Researcher: The target is a FIMAH domain-containing protein from Bacillaceae, possibly just one domain of it. Our antibody Fv faces a largely helical site.

Target sequence: MKVLVEDFEEAGEFTSDNAAHSLNMHLTAVERFENQEAAEKVINHMNSFKLLLDQQKDNELISENAYETLQSASDILIDQWE

Starting Fv, numbered sequentially along each chain: VH: DVQLQESGPSLVKPSQTLSLTCSVTGDDITDFKSSWIRKFPGNRLEYMGYVNFDGSLGYNPSLKSRISITRDTSKNQYYLDLNSVTTEDTATYYCANDLPQYWGQGTLVTVSA VL: DIVLTQSPATLSVTPGNSVSLSCRASQSVSNYLHWYQQKSHESPRLLIKYASRRDSGIPSRFSGSGSGTDFTLSINSVETEDFGMYFCQQGASTISTFGGGTKLEIK

Backbone model:
Amino acid sequence: MKVLVEDFEEAGEFTSDNAAHSLNMHLTAVERFENQEAAEKVINHMNSFKLLLDQQKDNELISENAYETLQSASDILIDQWE
Amino acid sequence: DVQLQESGPSLVKPSQTLSLTCSVTGDDITDFKSSWIRKFPGNRLEYMGYVNFDGSLGYNPSLKSRISITRDTSKNQYYLDLNSVTTEDTATYYCANDLPQYWGQGTLVTVSA
Amino acid sequence: DIVLTQSPATLSVTPGNSVSLSCRASQSVSNYLHWYQQKSHESPRLLIKYASRRDSGIPSRFSGSGSGTDFTLSINSVETEDFGMYFCQQGASTISTFGGGTKLEIK
Repeated sequence: MKVLVEDFEEAGEFTSDNAAHSLNMHLTAVERFENQEAAEKVINHMNSFKLLLDQQKDNELISENAYETLQSASDILIDQWE
Repeated sequence: DVQLQESGPSLVKPSQTLSLTCSVTGDDITDFKSSWIRKFPGNRLEYMGYVNFDGSLGYNPSLKSRISITRDTSKNQYYLDLNSVTTEDTATYYCANDLPQYWGQGTLVTVSA
Repeated sequence: DIVLTQSPATLSVTPGNSVSLSCRASQSVSNYLHWYQQKSHESPRLLIKYASRRDSGIPSRFSGSGSGTDFTLSINSVETEDFGMYFCQQGASTISTFGGGTKLEIK
């Protein structure tokens, strides 16, 4: 998922550097929890990530394409760790 | 499981600063959002603010000029400072993690001359 | 600020009967709505997160439903340990808000 955020950032799908950076901070934490096999923490942080996506969309900081793609990827990841 | 415990004075005089500590065991405060919440007499809950897993802060706008939240990751503790208190700040103060998911036992702070 | 209105303020019930508690938001909170129980002299206890997901260890007689602005906590076959205060909380805003609570008491 971090590669997706970086690709969307390079494509200009975020209106500010801070928007992409905030998403990557959550994903860095999720990667750590994945490596620890800490499923509850993975799910909790991915739900926080989804909330941040909703907030960025509401504030027009993220394109609809990036928003929908990242929300779908988040749902898949959450389902894998359920 | 995460365990949180508030500590600090139970009585504070008007115009002073209320300072509380939350001691956390069972998990690392860098792994979740750390919050302060208070309950007024009459069962009204107010979310005061947080320090997130990454150290970023958020404060309730009604308190923003008076509130400060800090943490010490080496002690696994986080702190509340509320400046210029009045009797209207009398409440039970809770520390809590994430949504919140776990809450401390709560500490009653009375502001009285 | 997103205002959460809980109703009724007090709900009297005989154990064994089922109840529904309402929480209405002044604007959409999507599914970022959580329910807590607080008994006398205890800290709040998370029951339901994200509108409908029970927290770990919460009995199956508790369930949540709704999305957007209208939410319901249902308690099927109330037990004597269920009496106390129930609060809803929205997590959609950067700074959360809570409802005023519903007191569940023995009839």

Modeller: Every structure and binding outcome here is a computational prediction, not a measurement.

Researcher: Round one combines VL p.Tyr32His and p.Tyr50Pro. Tyr32, in CDR-L1, rests against target Leu51 and Asp54, hydrogen-bonding to Asp54 and the Leu51 backbone. Tyr50, in CDR-L2, leans on target Asn47. Does the grip weaken or strengthen?

Modeller: It weakens sharply in the prediction, leaving no reliable pose. Either lost tyrosine could be responsible.

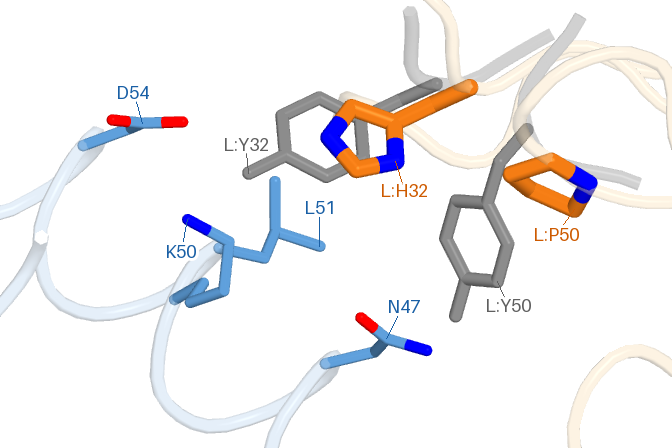
VL p.Tyr32His and p.Tyr50Pro near target Asn47, Leu51 and Asp54, with old side chains gray, new ones orange and target residues blue. Each close-up shows one of several predicted models, with close polar atoms joined by dashes; the discussion ignores those that don't recur across predictions.

Researcher: VL p.Tyr32Arg replaces that same CDR-L1 tyrosine, alongside VL p.Arg53Leu, where arginine grazes target Ile43 and Asn47. Stronger or weaker than the template, our best design so far?

Modeller: Predicted to be much weaker, with no dependable placement. Flexible arginine may substitute poorly for a flat ring, though neither mutation is isolated.

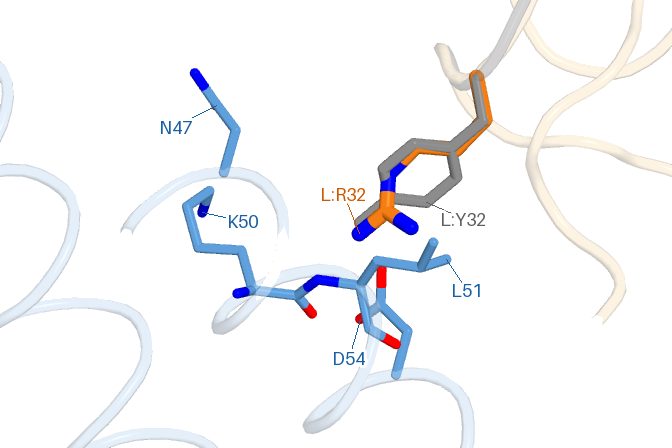
VL p.Tyr32Arg overlaid on the template's pose, near target Leu51 and Asp54.

Researcher: VH Asp27, in CDR-H1, forms a salt bridge with target Lys41. Does p.Asp27Tyr gain or lose affinity?

Modeller: It loses much of its predicted affinity, and its pose is uncertain. Neutral tyrosine cannot pair charges with lysine, suggesting that the bridge matters.

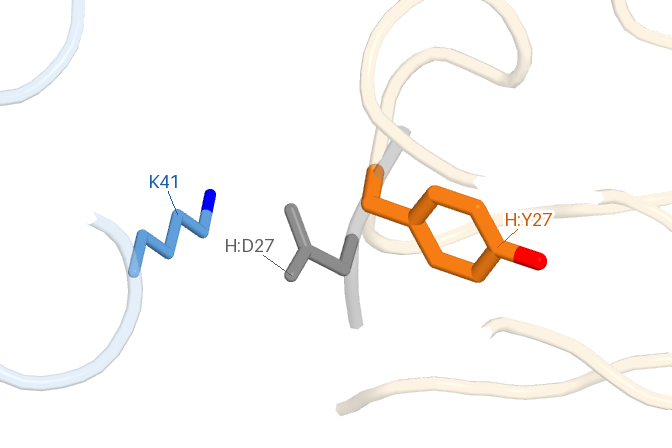
VH p.Asp27Tyr beside target Lys41.

Researcher: VH Phe53, in CDR-H2, nestles against target Met25, His26, Ala29 and His45, while VH Asp98, in CDR-H3, skims Asn44. Would p.Phe53Ser with p.Asp98Gly raise or lower binding?

Modeller: Lower it greatly, by prediction, with no convincing pose. Serine probably leaves that patch uncovered, and glycine may loosen its loop.

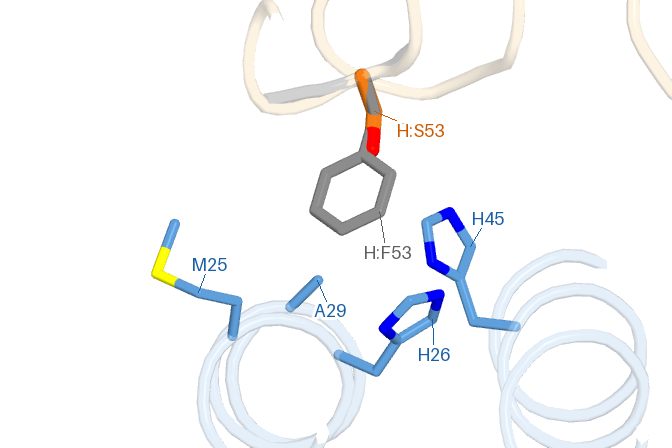
VH p.Phe53Ser overlaid on the template's pose, near target Met25, His26, Ala29 and His45.

Researcher: VH p.Leu99Ile changes a CDR-H3 residue without lasting target contact, and VL p.Tyr32Phe changes the hydrogen-bonding tyrosine. Is the pair an improvement or a liability?

Modeller: A major predicted liability, with placement unresolved. Phenylalanine keeps the ring but lacks the hydroxyl, hinting that the hydrogen bonds matter, although this pair cannot prove it.

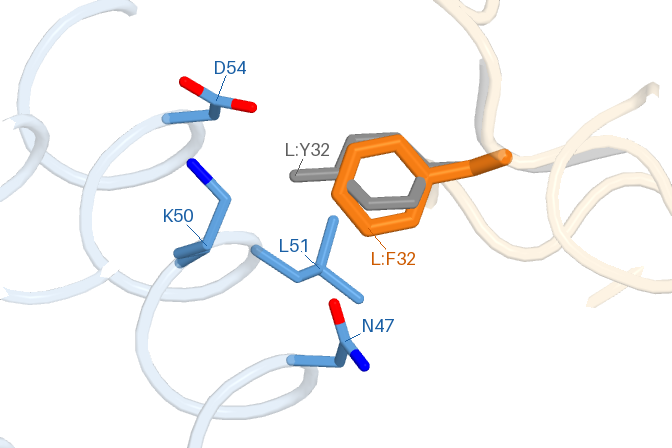
VL p.Tyr32Phe overlaid on the template's pose, near target Leu51 and Asp54.

Researcher: VL p.Tyr32Val alone replaces the ring lying against target Leu51 and Asp54. What happens to the grip?

Modeller: The modelled grip weakens greatly, and no trustworthy pose emerges. Valine probably lacks both the reach and the polar tip needed here.

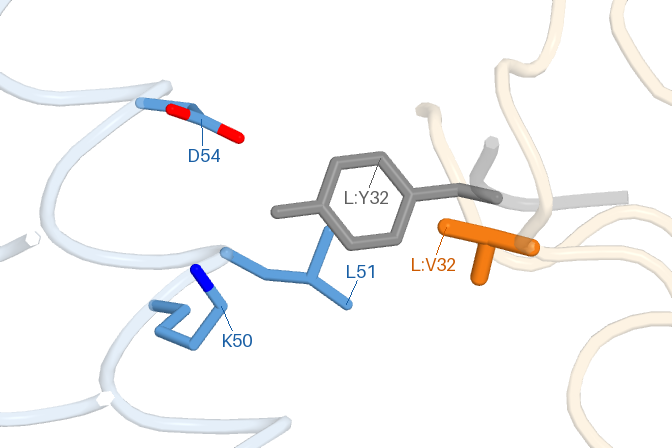
VL p.Tyr32Val near target Lys50, Leu51 and Asp54.

Researcher: VL p.Tyr32His returns at that spot, with VH p.Asp98Trp at the light contact with target Asn44. Stronger or weaker?

Modeller: Far weaker, as computed, without a settled pose. Histidine may fall short of tyrosine's partners, and bulky tryptophan could add crowding.

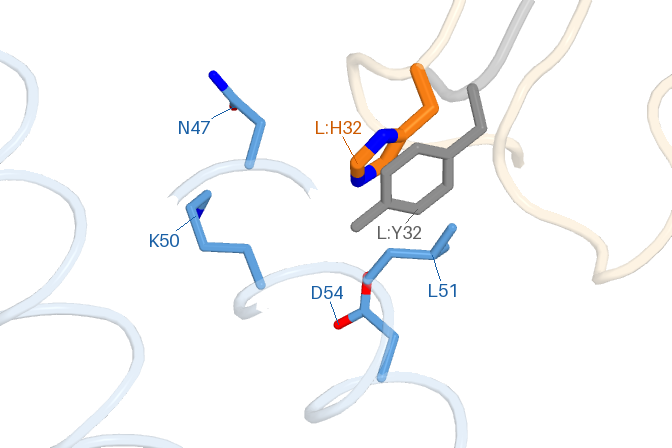
VL p.Tyr32His near target Leu51 and Asp54.

Researcher: Round eight pairs VH p.Leu99Ile with VL p.Ser30Lys in CDR-L1. Neither original residue touches the target consistently. Is affinity gained or lost?

Modeller: Predicted affinity is gained, and both mutations enter the template. VL Lys30 lies against target Asp54 and forms a salt bridge with Asp58, while VH Ile99 still makes no lasting contact. A positive charge reaching this acidic patch is a plausible explanation, though isoleucine could contribute.

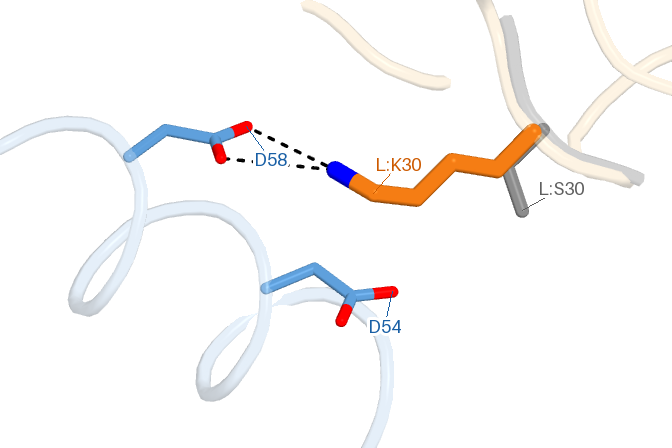
VL p.Ser30Lys beside target Asp54 and Asp58.

Researcher: In this template, VL Tyr32 also hydrogen-bonds to the target Lys50 backbone. Would p.Tyr32Asp raise or lower binding?

Modeller: It is expected to lower it steeply, and the pose is unreliable. Aspartate removes the ring and may repel target Asp54.

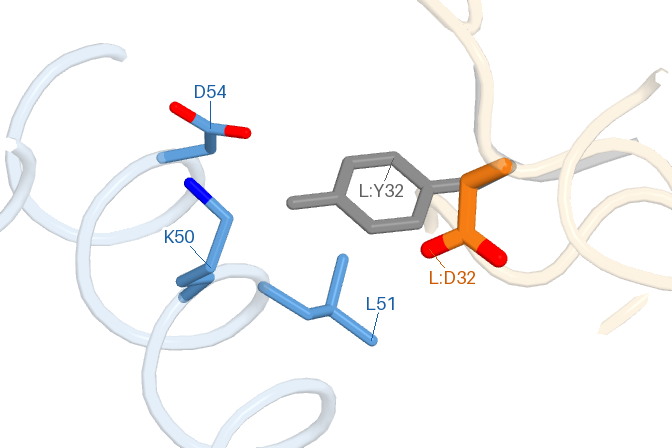
VL p.Tyr32Asp overlaid on the template's pose, near target Lys50, Leu51 and Asp54.

Researcher: The binder's own VH Asp54, in CDR-H2, brushes target Met25, and VL Tyr50 rests on target Asn47. Do VH p.Asp54Val and VL p.Tyr50Ser together help or hurt?

Modeller: They badly hurt predicted binding, leaving no clear pose. Losing the tyrosine's packing is one possible cause, but valine may share the blame.

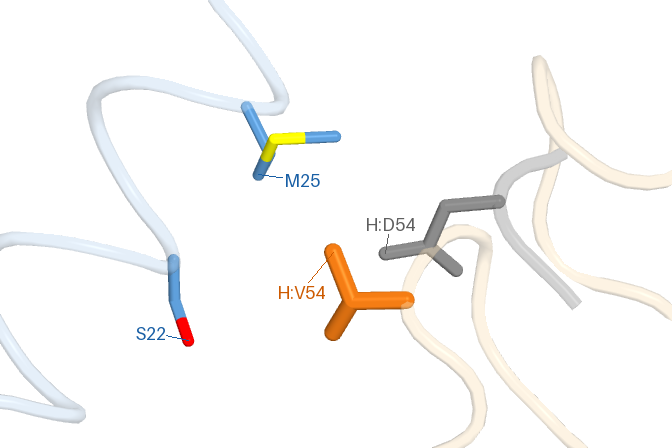
VH p.Asp54Val near target Ser22 and Met25.

Researcher: VH p.Phe53Tyr adds a hydroxyl to the ring against target Met25 and Ala29, while VL p.Lys30Ser removes the lysine paired with target Asp58. Does the grip tighten or loosen?

Modeller: The computed grip loosens drastically, with no credible placement. The earlier template holds a pose with VL Ser30, so I suspect the hydroxyl fits poorly, on top of the lost bridge.

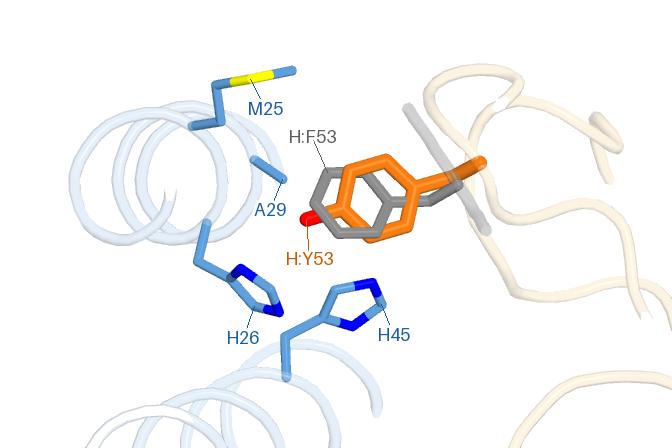
VH p.Phe53Tyr near target Met25, His26, Ala29 and His45.

Researcher: VL Gly91, in CDR-L3, only grazes target Leu51. Is p.Gly91Leu a stronger or weaker binder than the template?

Modeller: Weaker, in the prediction. Leucine still only grazes Leu51, and VL Lys30 switches its salt bridge from target Asp58 to Asp54. The bulk may shift the loops without adding useful packing.

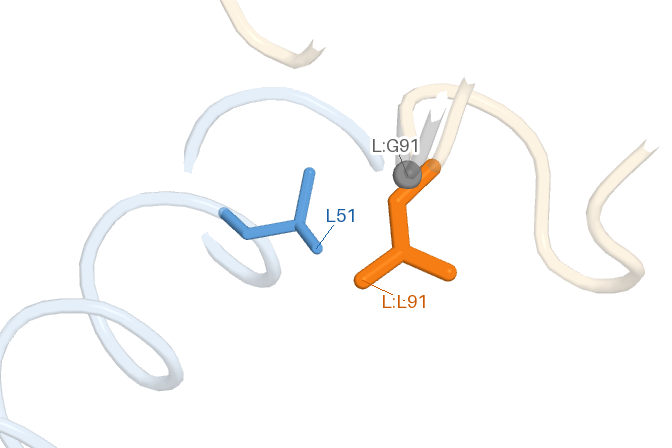
VL p.Gly91Leu beside target Leu51.

Researcher: VH p.Asp98Asn neutralizes the aspartate skimming target Asn44. Tell me whether it gains or loses affinity.

Modeller: It gains predicted affinity and becomes the template. Asn98 still just skims Asn44, but VH Gln101 recovers a hydrogen bond to target Glu40 seen in the starting design. Removing the charge while keeping the size may ease the loop's approach to that glutamate.

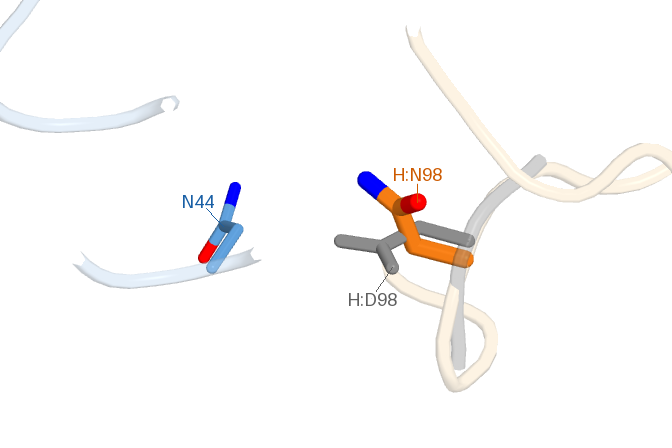
VH p.Asp98Asn beside target Asn44.

Researcher: VL p.Tyr50Asn alone replaces the ring on target Asn47. Would binding rise or fall?

Modeller: It is expected to fall a long way. VL Asn50 makes no persistent contact, and VL Tyr32 loses its hydrogen bond to the target Lys50 backbone. The ring probably both packs against the target and supports that other tyrosine.

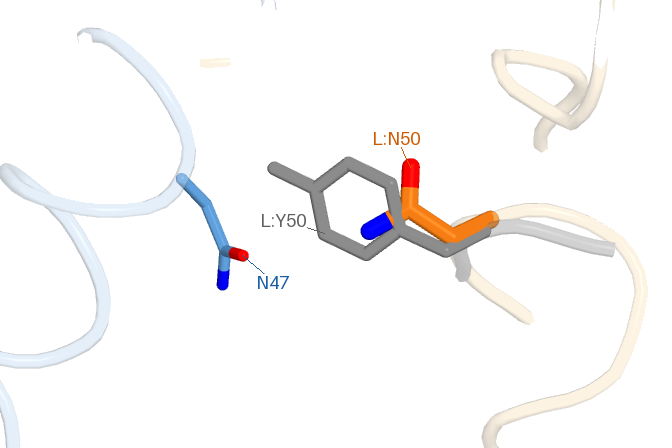
VL p.Tyr50Asn beside target Asn47.

Researcher: VH p.Asn98His puts a ring where asparagine lightly meets target Asn44. Improvement or liability?

Modeller: A predicted liability. Histidine packs against Asn44, and VL Lys30 adds a salt bridge with target Asp54, so the contacts do not explain the loss.

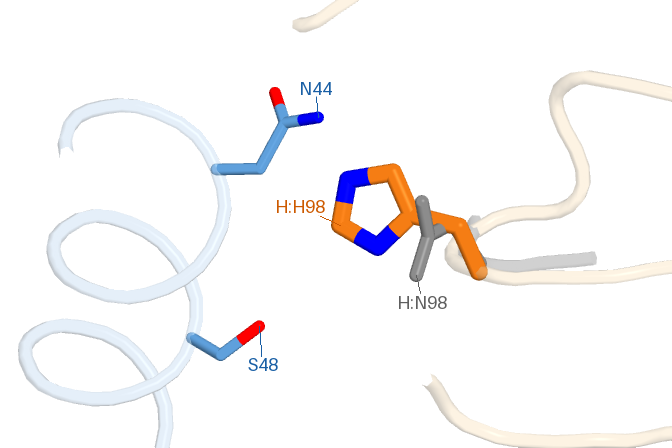
VH p.Asn98His near target Asn44 and Ser48.

Researcher: VL p.Tyr32Asp again replaces the tyrosine bonded to target Lys50, Leu51 and Asp54, now with VL p.Thr94Asn in CDR-L3, where threonine brushes target Gln55. Does this weaken or strengthen the grip?

Modeller: It severely weakens the modelled grip, leaving the pose undetermined. That resembles p.Tyr32Asp alone, so it says little about VL position 94.

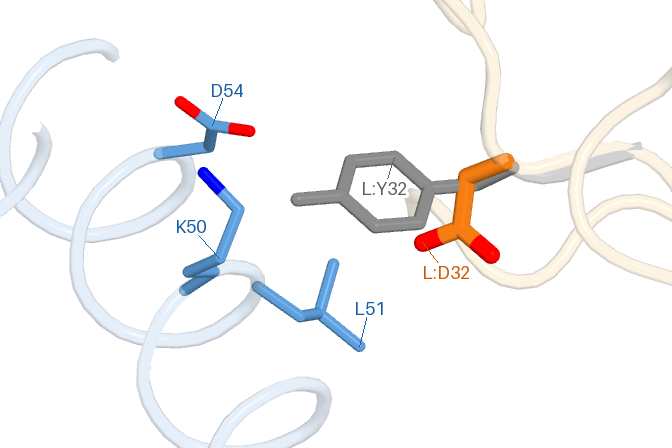
VL p.Tyr32Asp overlaid on the template's pose, near target Lys50, Leu51 and Asp54.

Researcher: VL p.Tyr32Phe removes that tyrosine's hydroxyl, and VL p.Ala92Pro changes a CDR-L3 residue with a backbone hydrogen bond to target Gln55. Stronger or weaker?

Modeller: Much weaker by prediction, with no reliable arrangement. Proline restricts the backbone and lacks an amide hydrogen, so both mutations could cost hydrogen bonds.

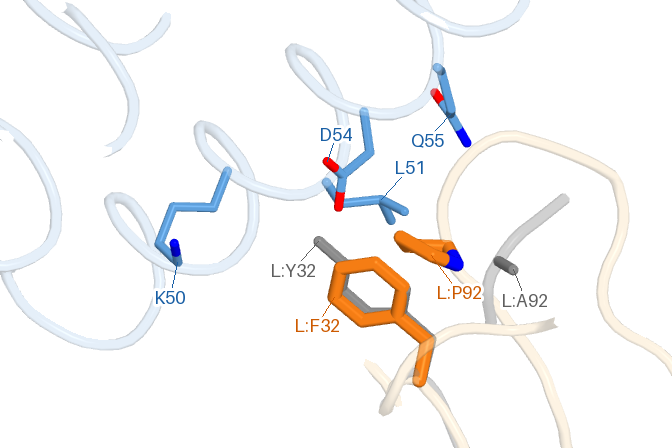
VL p.Tyr32Phe and p.Ala92Pro overlaid on the template's pose, near target Leu51, Asp54 and Gln55.

Researcher: Which design comes out best overall?

Modeller: The one carrying VH p.Asp98Asn, VH p.Leu99Ile and VL p.Ser30Lys. Its predicted binding is far better than the starting design's, with moderate confidence in the interface.

Its sequence: VH: DVQLQESGPSLVKPSQTLSLTCSVTGDDITDFKSSWIRKFPGNRLEYMGYVNFDGSLGYNPSLKSRISITRDTSKNQYYLDLNSVTTEDTATYYCANNIPQYWGQGTLVTVSA VL: DIVLTQSPATLSVTPGNSVSLSCRASQSVKNYLHWYQQKSHESPRLLIKYASRRDSGIPSRFSGSGSGTDFTLSINSVETEDFGMYFCQQGASTISTFGGGTKLEIK

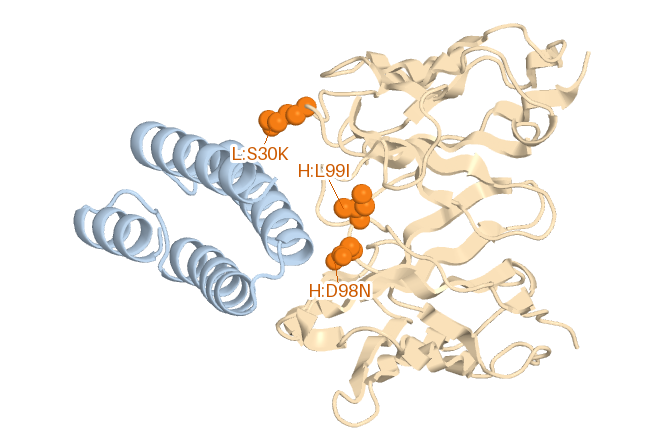
The final complex, with the target pale blue, the binder pale orange and side chains differing from the start as orange spheres.

Researcher: What does this target want from a binder?

Modeller: The predictions favor matched charges: VH Asp27 against target Lys41, VH Asp31 against Arg32 and Lys41, and VL Lys30 against Asp58. They favor three aromatic rings: VH Phe53 on the patch around target Met25 and Ala29, VL Tyr50 on Asn47, and VL Tyr32, hydroxyl included, on Leu51 and Asp54. At VH position 98 they prefer small, neutral asparagine, while hydrogen bonds link VH Gln101 to target Glu40 and VL Ala92 to Gln55.

They argue against replacing those rings or VH Asp27, since every variant doing so fares far worse, though many carry a second mutation. They also disfavor added bulk at VL position 91 or VH position 98, even where it makes more contact.